Side-chain replacements in a nanobody designed against Candida albicans eL33

The target was the large ribosomal subunit protein eL33 from Candida albicans: MAESHRLYVKGKHISYQRSKSVTNPNVSLIQIEGVASPKDAKFYLGKRIAYVYRAPKEIRGSKIRVIWGKVTRTHGNNGLVRANFKKNLPPKTFGASVRIMLYPSNI

The starting binder was a nanobody (VHH): EVQLVESGGGLVQPGGSLTLSCAASGFTFDDYAMAWYRQAPGKKRELVAFILSSGYAEYMDSVKGRFTISRDNAKNSVYLQMNSLRAEDTAVYYCAAGDLDTHEMSWGQGTLVTVSS

Structure prediction before any mutation:
């Protein structure tokens, strides 16, 4: 039911956060569709983010797996955001799609 | 302090149109994404549409093609043009500023839209 229940925007897993000589795999950098500045990136702070993939083995009747995370802060001046995932995304996922959920978190 | 004031709600027949307005103050409007949410009786508040400072906008699927969000930075205002209204669009509509974290977004008081014959 994609049209009436599409409550996410697309993003891409770009890389891990790096300081000068250190890579931090706990923090993933995400490019969000339509976002090219930090001010627009602020809209997504605190939103849940999902990495959805297909695995070869079924669990509970499905081969679809999800690693959940959260957008935590802006990164740089080009609209990237930082996200923490429940399990660190592996490096093979660089360039892979993620979904940023648009649900309100405070009602 | 952020203040958001919605207006333009009312009673309208199915198939009709309505324009909601939101006047914003207390922050640098041009720097913020703006959004419309709605809450029907007995339901959770849901995102309807948002518009980034760049003008990039997205909509929930059920309103896509019928609703248009826009902003006027000179007037510190955001609008929701609602066309082809249906009974299920009946709700209180809220304007929101996206600069805050997801747990403490700034909200207006809401404006009621009732779609009934």
């Amino acid at each position: 039911m994609a049209e009436s229940h599409r409550l996410y925007v697309k993003g891409k897993h770009i890389s891990y956060q790096r300081s000068k000589s250190v890579t931090n795999p706990n923090v993933s950098l995400i490019q969000i569709e339509g976002v090219a500045s930090p001010k627009d990136a602020k809209f997504y702070l605190g939103k849940r983010i999902a990495y959805v993939y297909r695995a070869p083995k079924e669990i509970r009747g499905s081969k679809i797996r999800v690693i959940w995370g959260k957008v935590t802060r802006t990164h740089g001046n080009n609209g990237l955001v930082r996200a923490n995932f429940k399990k660190n995304l592996p490096p093979k996922t660089f360039g892979a799609s993620v979904r940023i959920m648009l649900y309100p978190s405070n009602i | 302090e952020v203040q958001l004031v919605e207006s333009g709600g009312g009673l309208v027949q199915p198939g009709g149109s309505l324009t909601l307005s939101c006047a914003a103050s207390g922050f640098t409007f041009d720097d913020y994404a703006m959004a419309w949410y709605r809450q029907a009786p007995g339901k959770k508040r849901e995102l309807v549409a948002f518009i980034l400072s760049s003008g990039y906008a997205e909509y929930m699927d059920s309103v896509k093609g019928r609703f248009t969000i826009s902003r006027d930075n000179a007037k510190n205002s955001v609008y929701l043009q609602m066309n082809s209204l249906r009974a299920e669009d009946t709700a209180v509509y809220y304007c929101a500023a996206g600069d805050l974290d997801t747990h403490e977004m700034s909200w207006g008081q809401g404006t009621l839209v009732t779609v009934s014959s």

The site comprised the helical target residues K39, D40, K42, F43 and Y44, the strand residue V9, and the loop residues L7, E33, G34, V35, L45, L102 and I107. Numbering ran sequentially along each chain and followed no antibody scheme. All structures and binding outcomes came from computed models of the complex, and none was measured.

The first mutant combined G98E, E104K and M105L in CDR3. The original residues had no assignable contacts, because the starting design could not be placed reliably on the target. Set against that design, the mutant came out far ahead in predicted affinity. E98 packed against target F43, whereas K104 and L105 made no consistent contact. The packing may have helped to seat the loop, but no single replacement could be credited. All three were carried forward as the current lead.

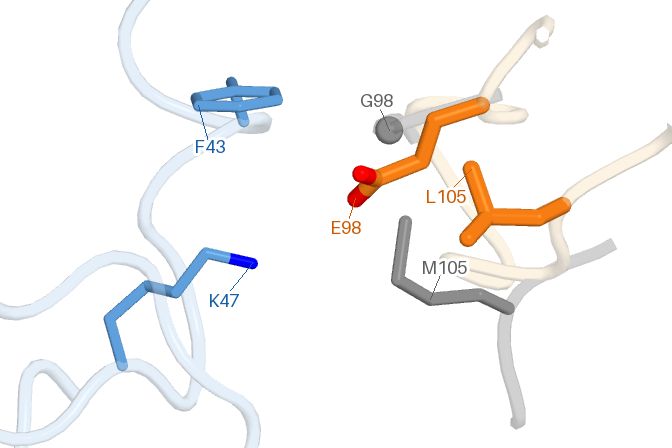
G98E and M105L with target F43 and K47, showing old side chains in gray, new ones in orange and target residues in blue. Throughout, dashed lines are the polar contacts of just the one model drawn; the discussion ignores those that don't recur across predictions.

L100W replaced a CDR3 leucine that lay against target K39 and F43. With this replacement, affinity was predicted to fall sharply, and the current lead was retained. The model no longer settled on a binding orientation, which suggested that the indole was too large for the space the leucine had occupied.

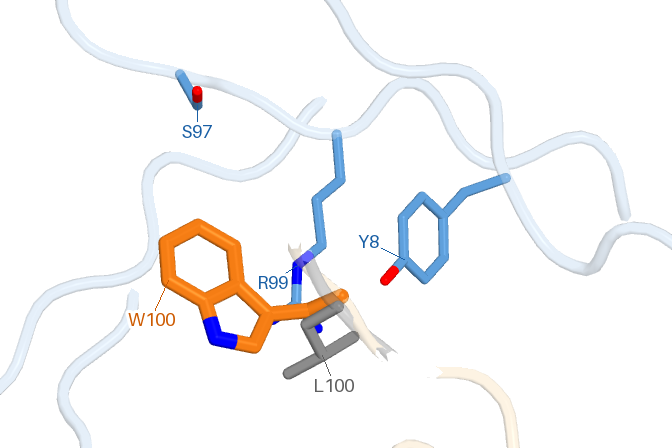
L100W with target Y8, S97 and R99, with the previous binder superimposed on the new pose.

The next mutant carried D30W in CDR1 with L52W and E58R in CDR2. Binder D30 had grazed target K39, L52 had rested on target D40 and F43, and E58 had sat near the similarly charged target E33. In the presence of these replacements, modelled binding appeared greatly diminished, and they were dropped. No dependable pose remained. Crowding by either tryptophan may have outweighed any benefit of the charge reversal, although the effects could not be separated.

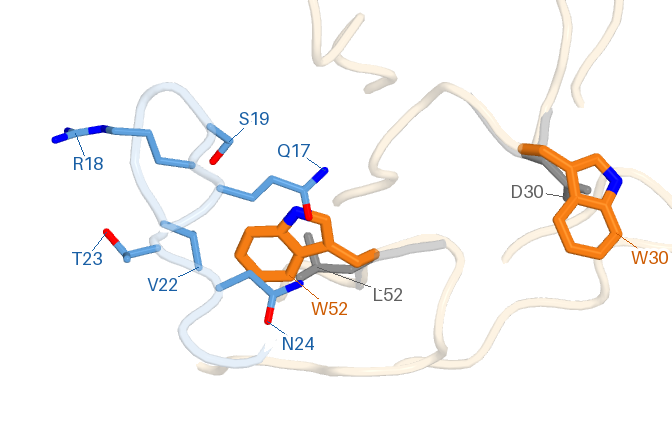
L52W and D30W with target Q17, R18, S19, V22, T23 and N24, with the previous binder superimposed on the new pose.

E98I exchanged the CDR3 glutamate that packed against target F43. What it produced was tighter predicted binding, and this mutant became the current lead. I98 kept the contact with target F43, while binder H103 lost its own contact with that ring. A branched hydrocarbon probably suited the aromatic surface better than a carboxylate, which is costly to withdraw from water.

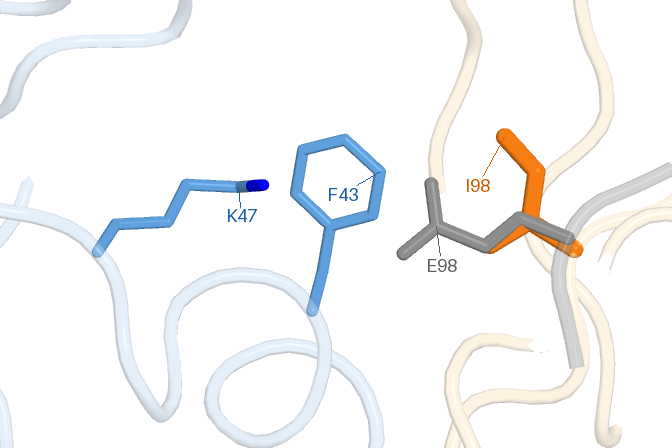
E98I with target F43 and K47.

F50I altered a CDR2 phenylalanine that spanned target V9, F43 and L102. As a result, much predicted affinity was lost, and F50 was kept. I50 reached only target F43. New contacts appeared elsewhere, from binder Y37 and I98 to target I107 and from binder L52 to target Y44, but they apparently could not substitute for a broad ring bridging the hydrophobic patch.

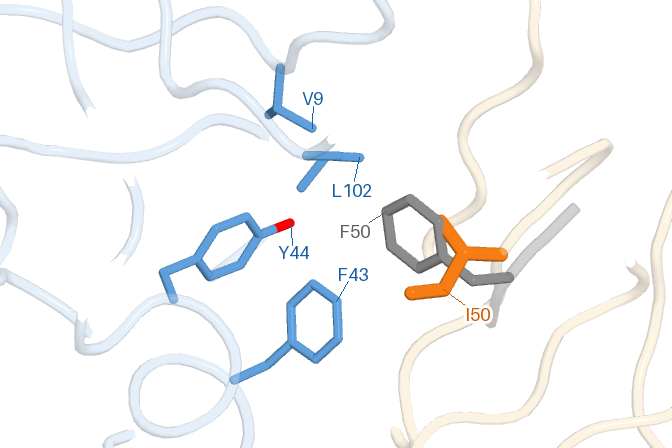
F50I with target V9, F43, Y44 and L102.

D30E, A33L and S54A were introduced together. In CDR1, the D30 backbone had hydrogen-bonded to target K39 and A33 had touched target F43; in CDR2, S54 had hydrogen-bonded to target D40 through both backbone and side chain. This mutant came out far behind the current lead in computed affinity and was set aside. Its position on the target was uncertain. Loss of the serine hydroxyl and added bulk at binder position 33 were both plausible causes.

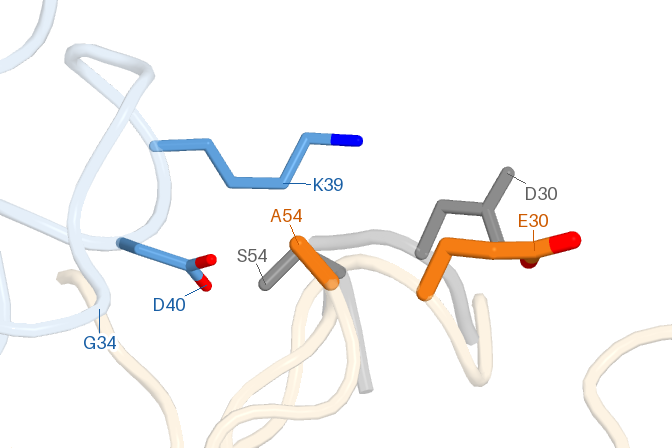
S54A and D30E with target G34, K39 and D40.

L105H changed a CDR3 leucine that by then rested on target I107. With histidine there, affinity was expected to stay about the same, and the current lead stood. H105 packed against target S105 and I107, and binder Y37 gained contact with target P104. The position seemed to accept a polar ring as readily as an aliphatic chain.

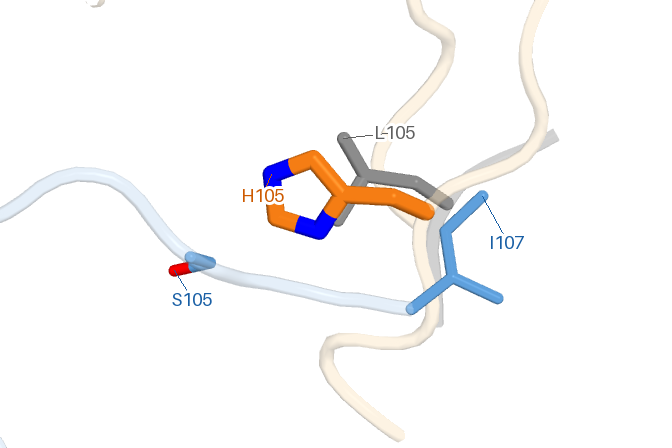
L105H with target S105 and I107.

Another mutant combined E58D, L100Q and L105M. Binder E58 had been near target E33, L100 against target K39 and F43, and L105 against target I107. With these replacements present, binding appeared much weaker in the model, and none was kept. D58 formed a salt bridge with target R6, Q100 hydrogen-bonded to the target K39 backbone and touched target K42, and M105 lay on target S105 and N106. Binder position 100 no longer covered target F43, however, and binder Y56 left target E33. The new polar contacts may have been worth less than the lost packing, although no replacement was isolated.

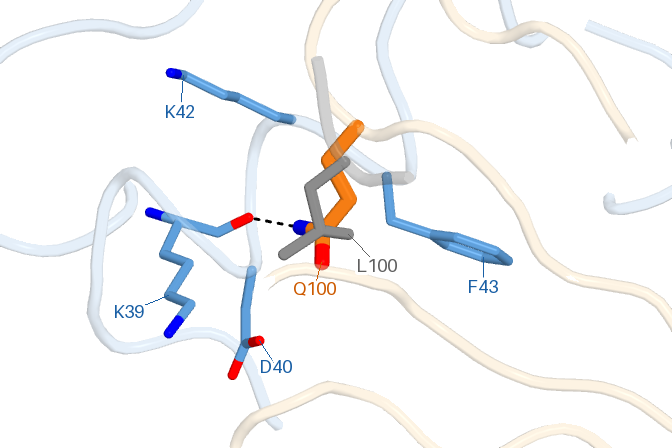
L100Q with target K39, D40, K42 and F43.

L52F enlarged the CDR2 leucine seated on target D40 and F43. It produced far weaker predicted binding, so the leucine stayed. F52 kept both contacts and added target Y44, and binder L47, Y56 and M60 also found new partners. However, binder A33 and I98 came away from target F43, and binder S54 lost a hydrogen bond to target D40. The larger ring probably shifted the nanobody off these central contacts.

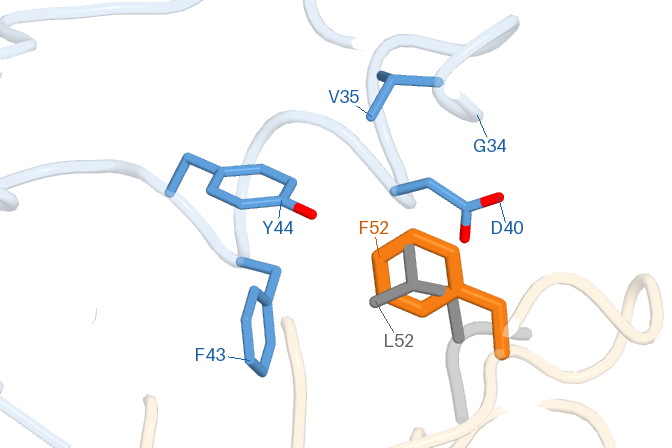
L52F with target G34, V35, D40, F43 and Y44.

A33W replaced the CDR1 alanine whose methyl group met target F43. Predicted affinity was lost by a wide margin as a result, and the current lead was unchanged. The complex had no well-defined arrangement, consistent with there being little spare room between this position and the target helix.

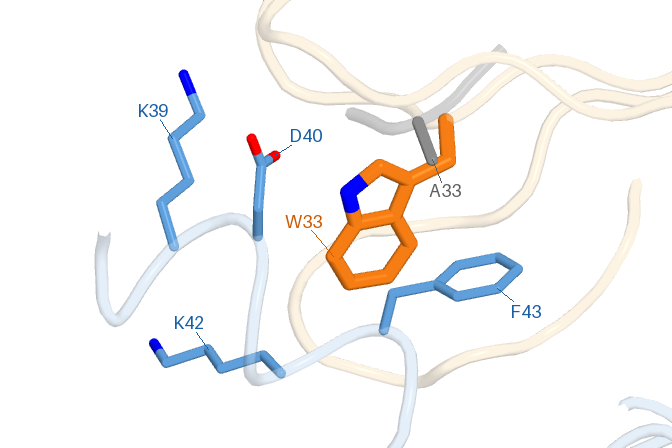
A33W with target K39, D40, K42 and F43.

Y56N changed a CDR2 tyrosine lying over target E33 and G34. Set against the current lead, the mutant came out slightly ahead in predicted affinity and took its place. N56 touched only target G34. A compact polar group may have fitted this loop a little better, but the contacts did not clearly explain the gain.

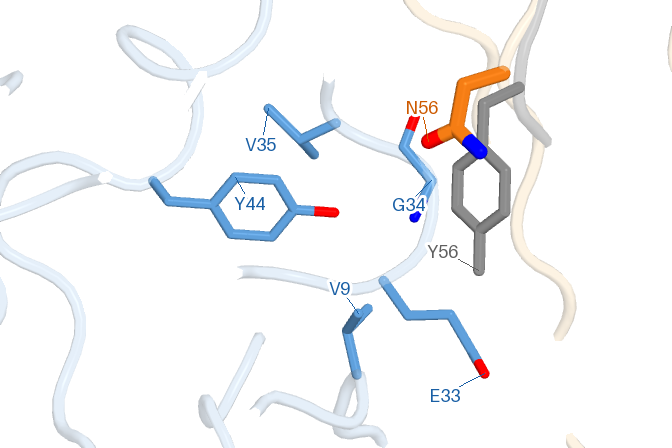
Y56N with target V9, E33, G34, V35 and Y44.

L52F was then combined with H103K and L105I. Binder L52 had contacted target D40 and F43, H103 had hydrogen-bonded to the target K42 backbone and leaned on target L45, and L105 had met target I107. With all three replacements, affinity was predicted to decrease steeply, and the mutant was discarded. It could not be placed with confidence. L52F had been damaging alone and was the likeliest cause, though the others may have contributed.

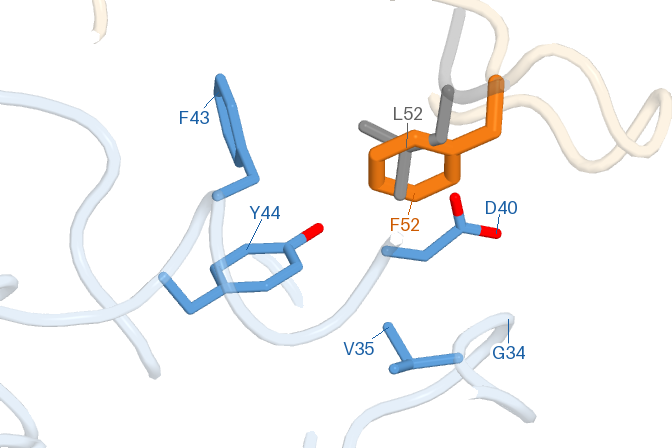
L52F with target G34, V35, D40, F43 and Y44.

H103K alone replaced the same CDR3 histidine beside target K42 and L45. In its presence, modelled binding appeared essentially unaffected, and the current lead was retained. K103 preserved the hydrogen bond to the target K42 backbone, packed against target F43 and bonded through its own backbone to target N106. Gains elsewhere, including a hydrogen bond from binder D30 to target K39, may have balanced the loss of contacts from binder S53 to target D40 and from binder L100 to target K39.

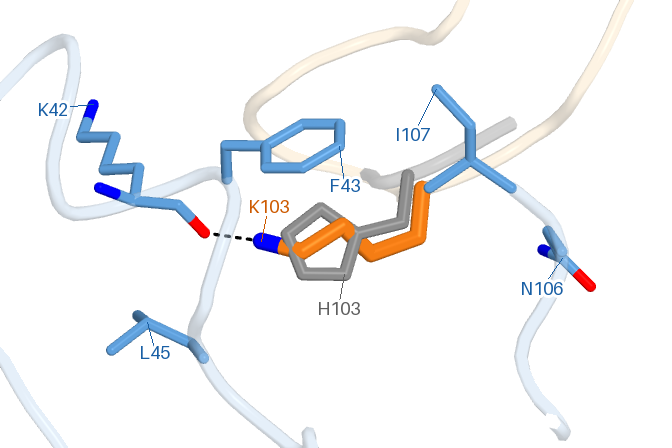
H103K with target K42, F43, L45, N106 and I107.

F50I recurred in the N56 background, where binder F50 touched target F43 and L102. What it produced was again far weaker predicted binding, and it was not adopted. I50 held only target F43, while binder E58 picked up target L102 and binder Y37 and R45 reached the target's C-terminal residues. The agreement between backgrounds suggested that the reach of the phenyl ring mattered more than such scattered additions.

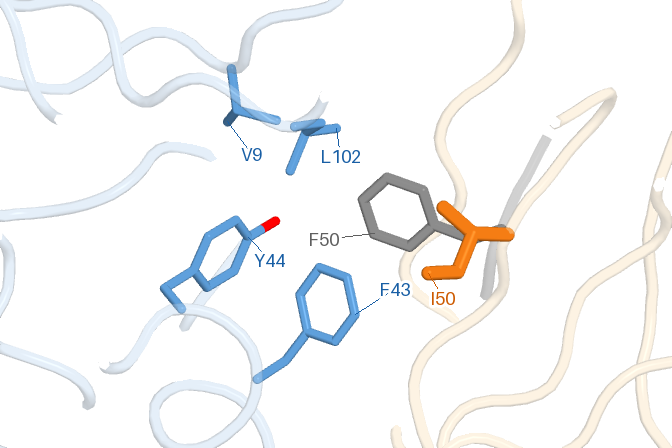
F50I in the N56 background, with target V9, F43, Y44 and L102.

E58L replaced the CDR2 glutamate that packed against target V9 and lay near the negative charge of target E33. As a result, predicted affinity was lost, and E58 was kept. L58 still touched target V9 and removed the charge opposition, but binder S53, L100 and H103 lost contacts with target D40, K39 and L45, respectively, as other contacts formed. The local chemistry did not explain the loss, which may have reflected a wider shift in the pose.

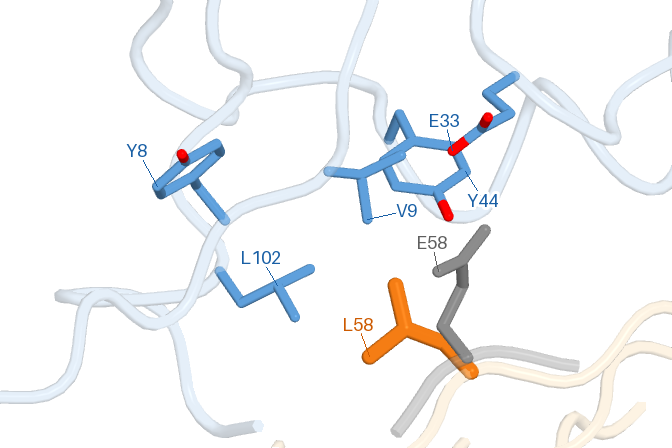
E58L with target Y8, V9, E33, Y44 and L102.

The best design overall carried Y56N, G98I, E104K and M105L relative to the start: EVQLVESGGGLVQPGGSLTLSCAASGFTFDDYAMAWYRQAPGKKRELVAFILSSGNAEYMDSVKGRFTISRDNAKNSVYLQMNSLRAEDTAVYYCAAIDLDTHKLSWGQGTLVTVSS

It was predicted to bind far better than the starting nanobody, although its interface was modelled with only moderate confidence.

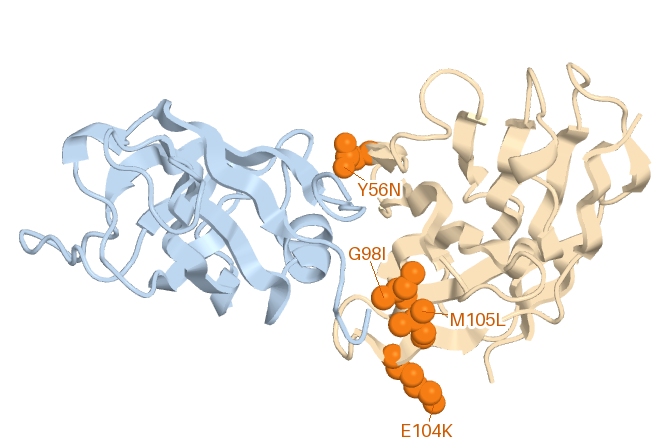
The final complex, with the target in pale blue, the binder in pale orange and side chains that differ from the start as orange spheres.

Taken together, the predictions favored a close-fitting hydrophobic enclosure of target F43, built from a small residue at binder position 33, phenylalanine at 50, leucines at 52 and 100, and isoleucine in preference to glutamate at 98. Polar contacts surrounded this core in the final model. Binder D30 and D31 paired with target K39, binder D101 paired with target K42, and binder S53 and S54 hydrogen-bonded to target D40, although none of these was tested alone. Binder position 56 slightly favored asparagine over tyrosine, and 58 favored glutamate over leucine despite the neighbouring negative charge. Position 103 accepted histidine or lysine, and 105 leucine or histidine. The predictions argued against larger aromatic side chains at binder positions 33, 52 and 100, against giving up the ring at 50, and against trading packing on target F43 for additional contacts at the periphery.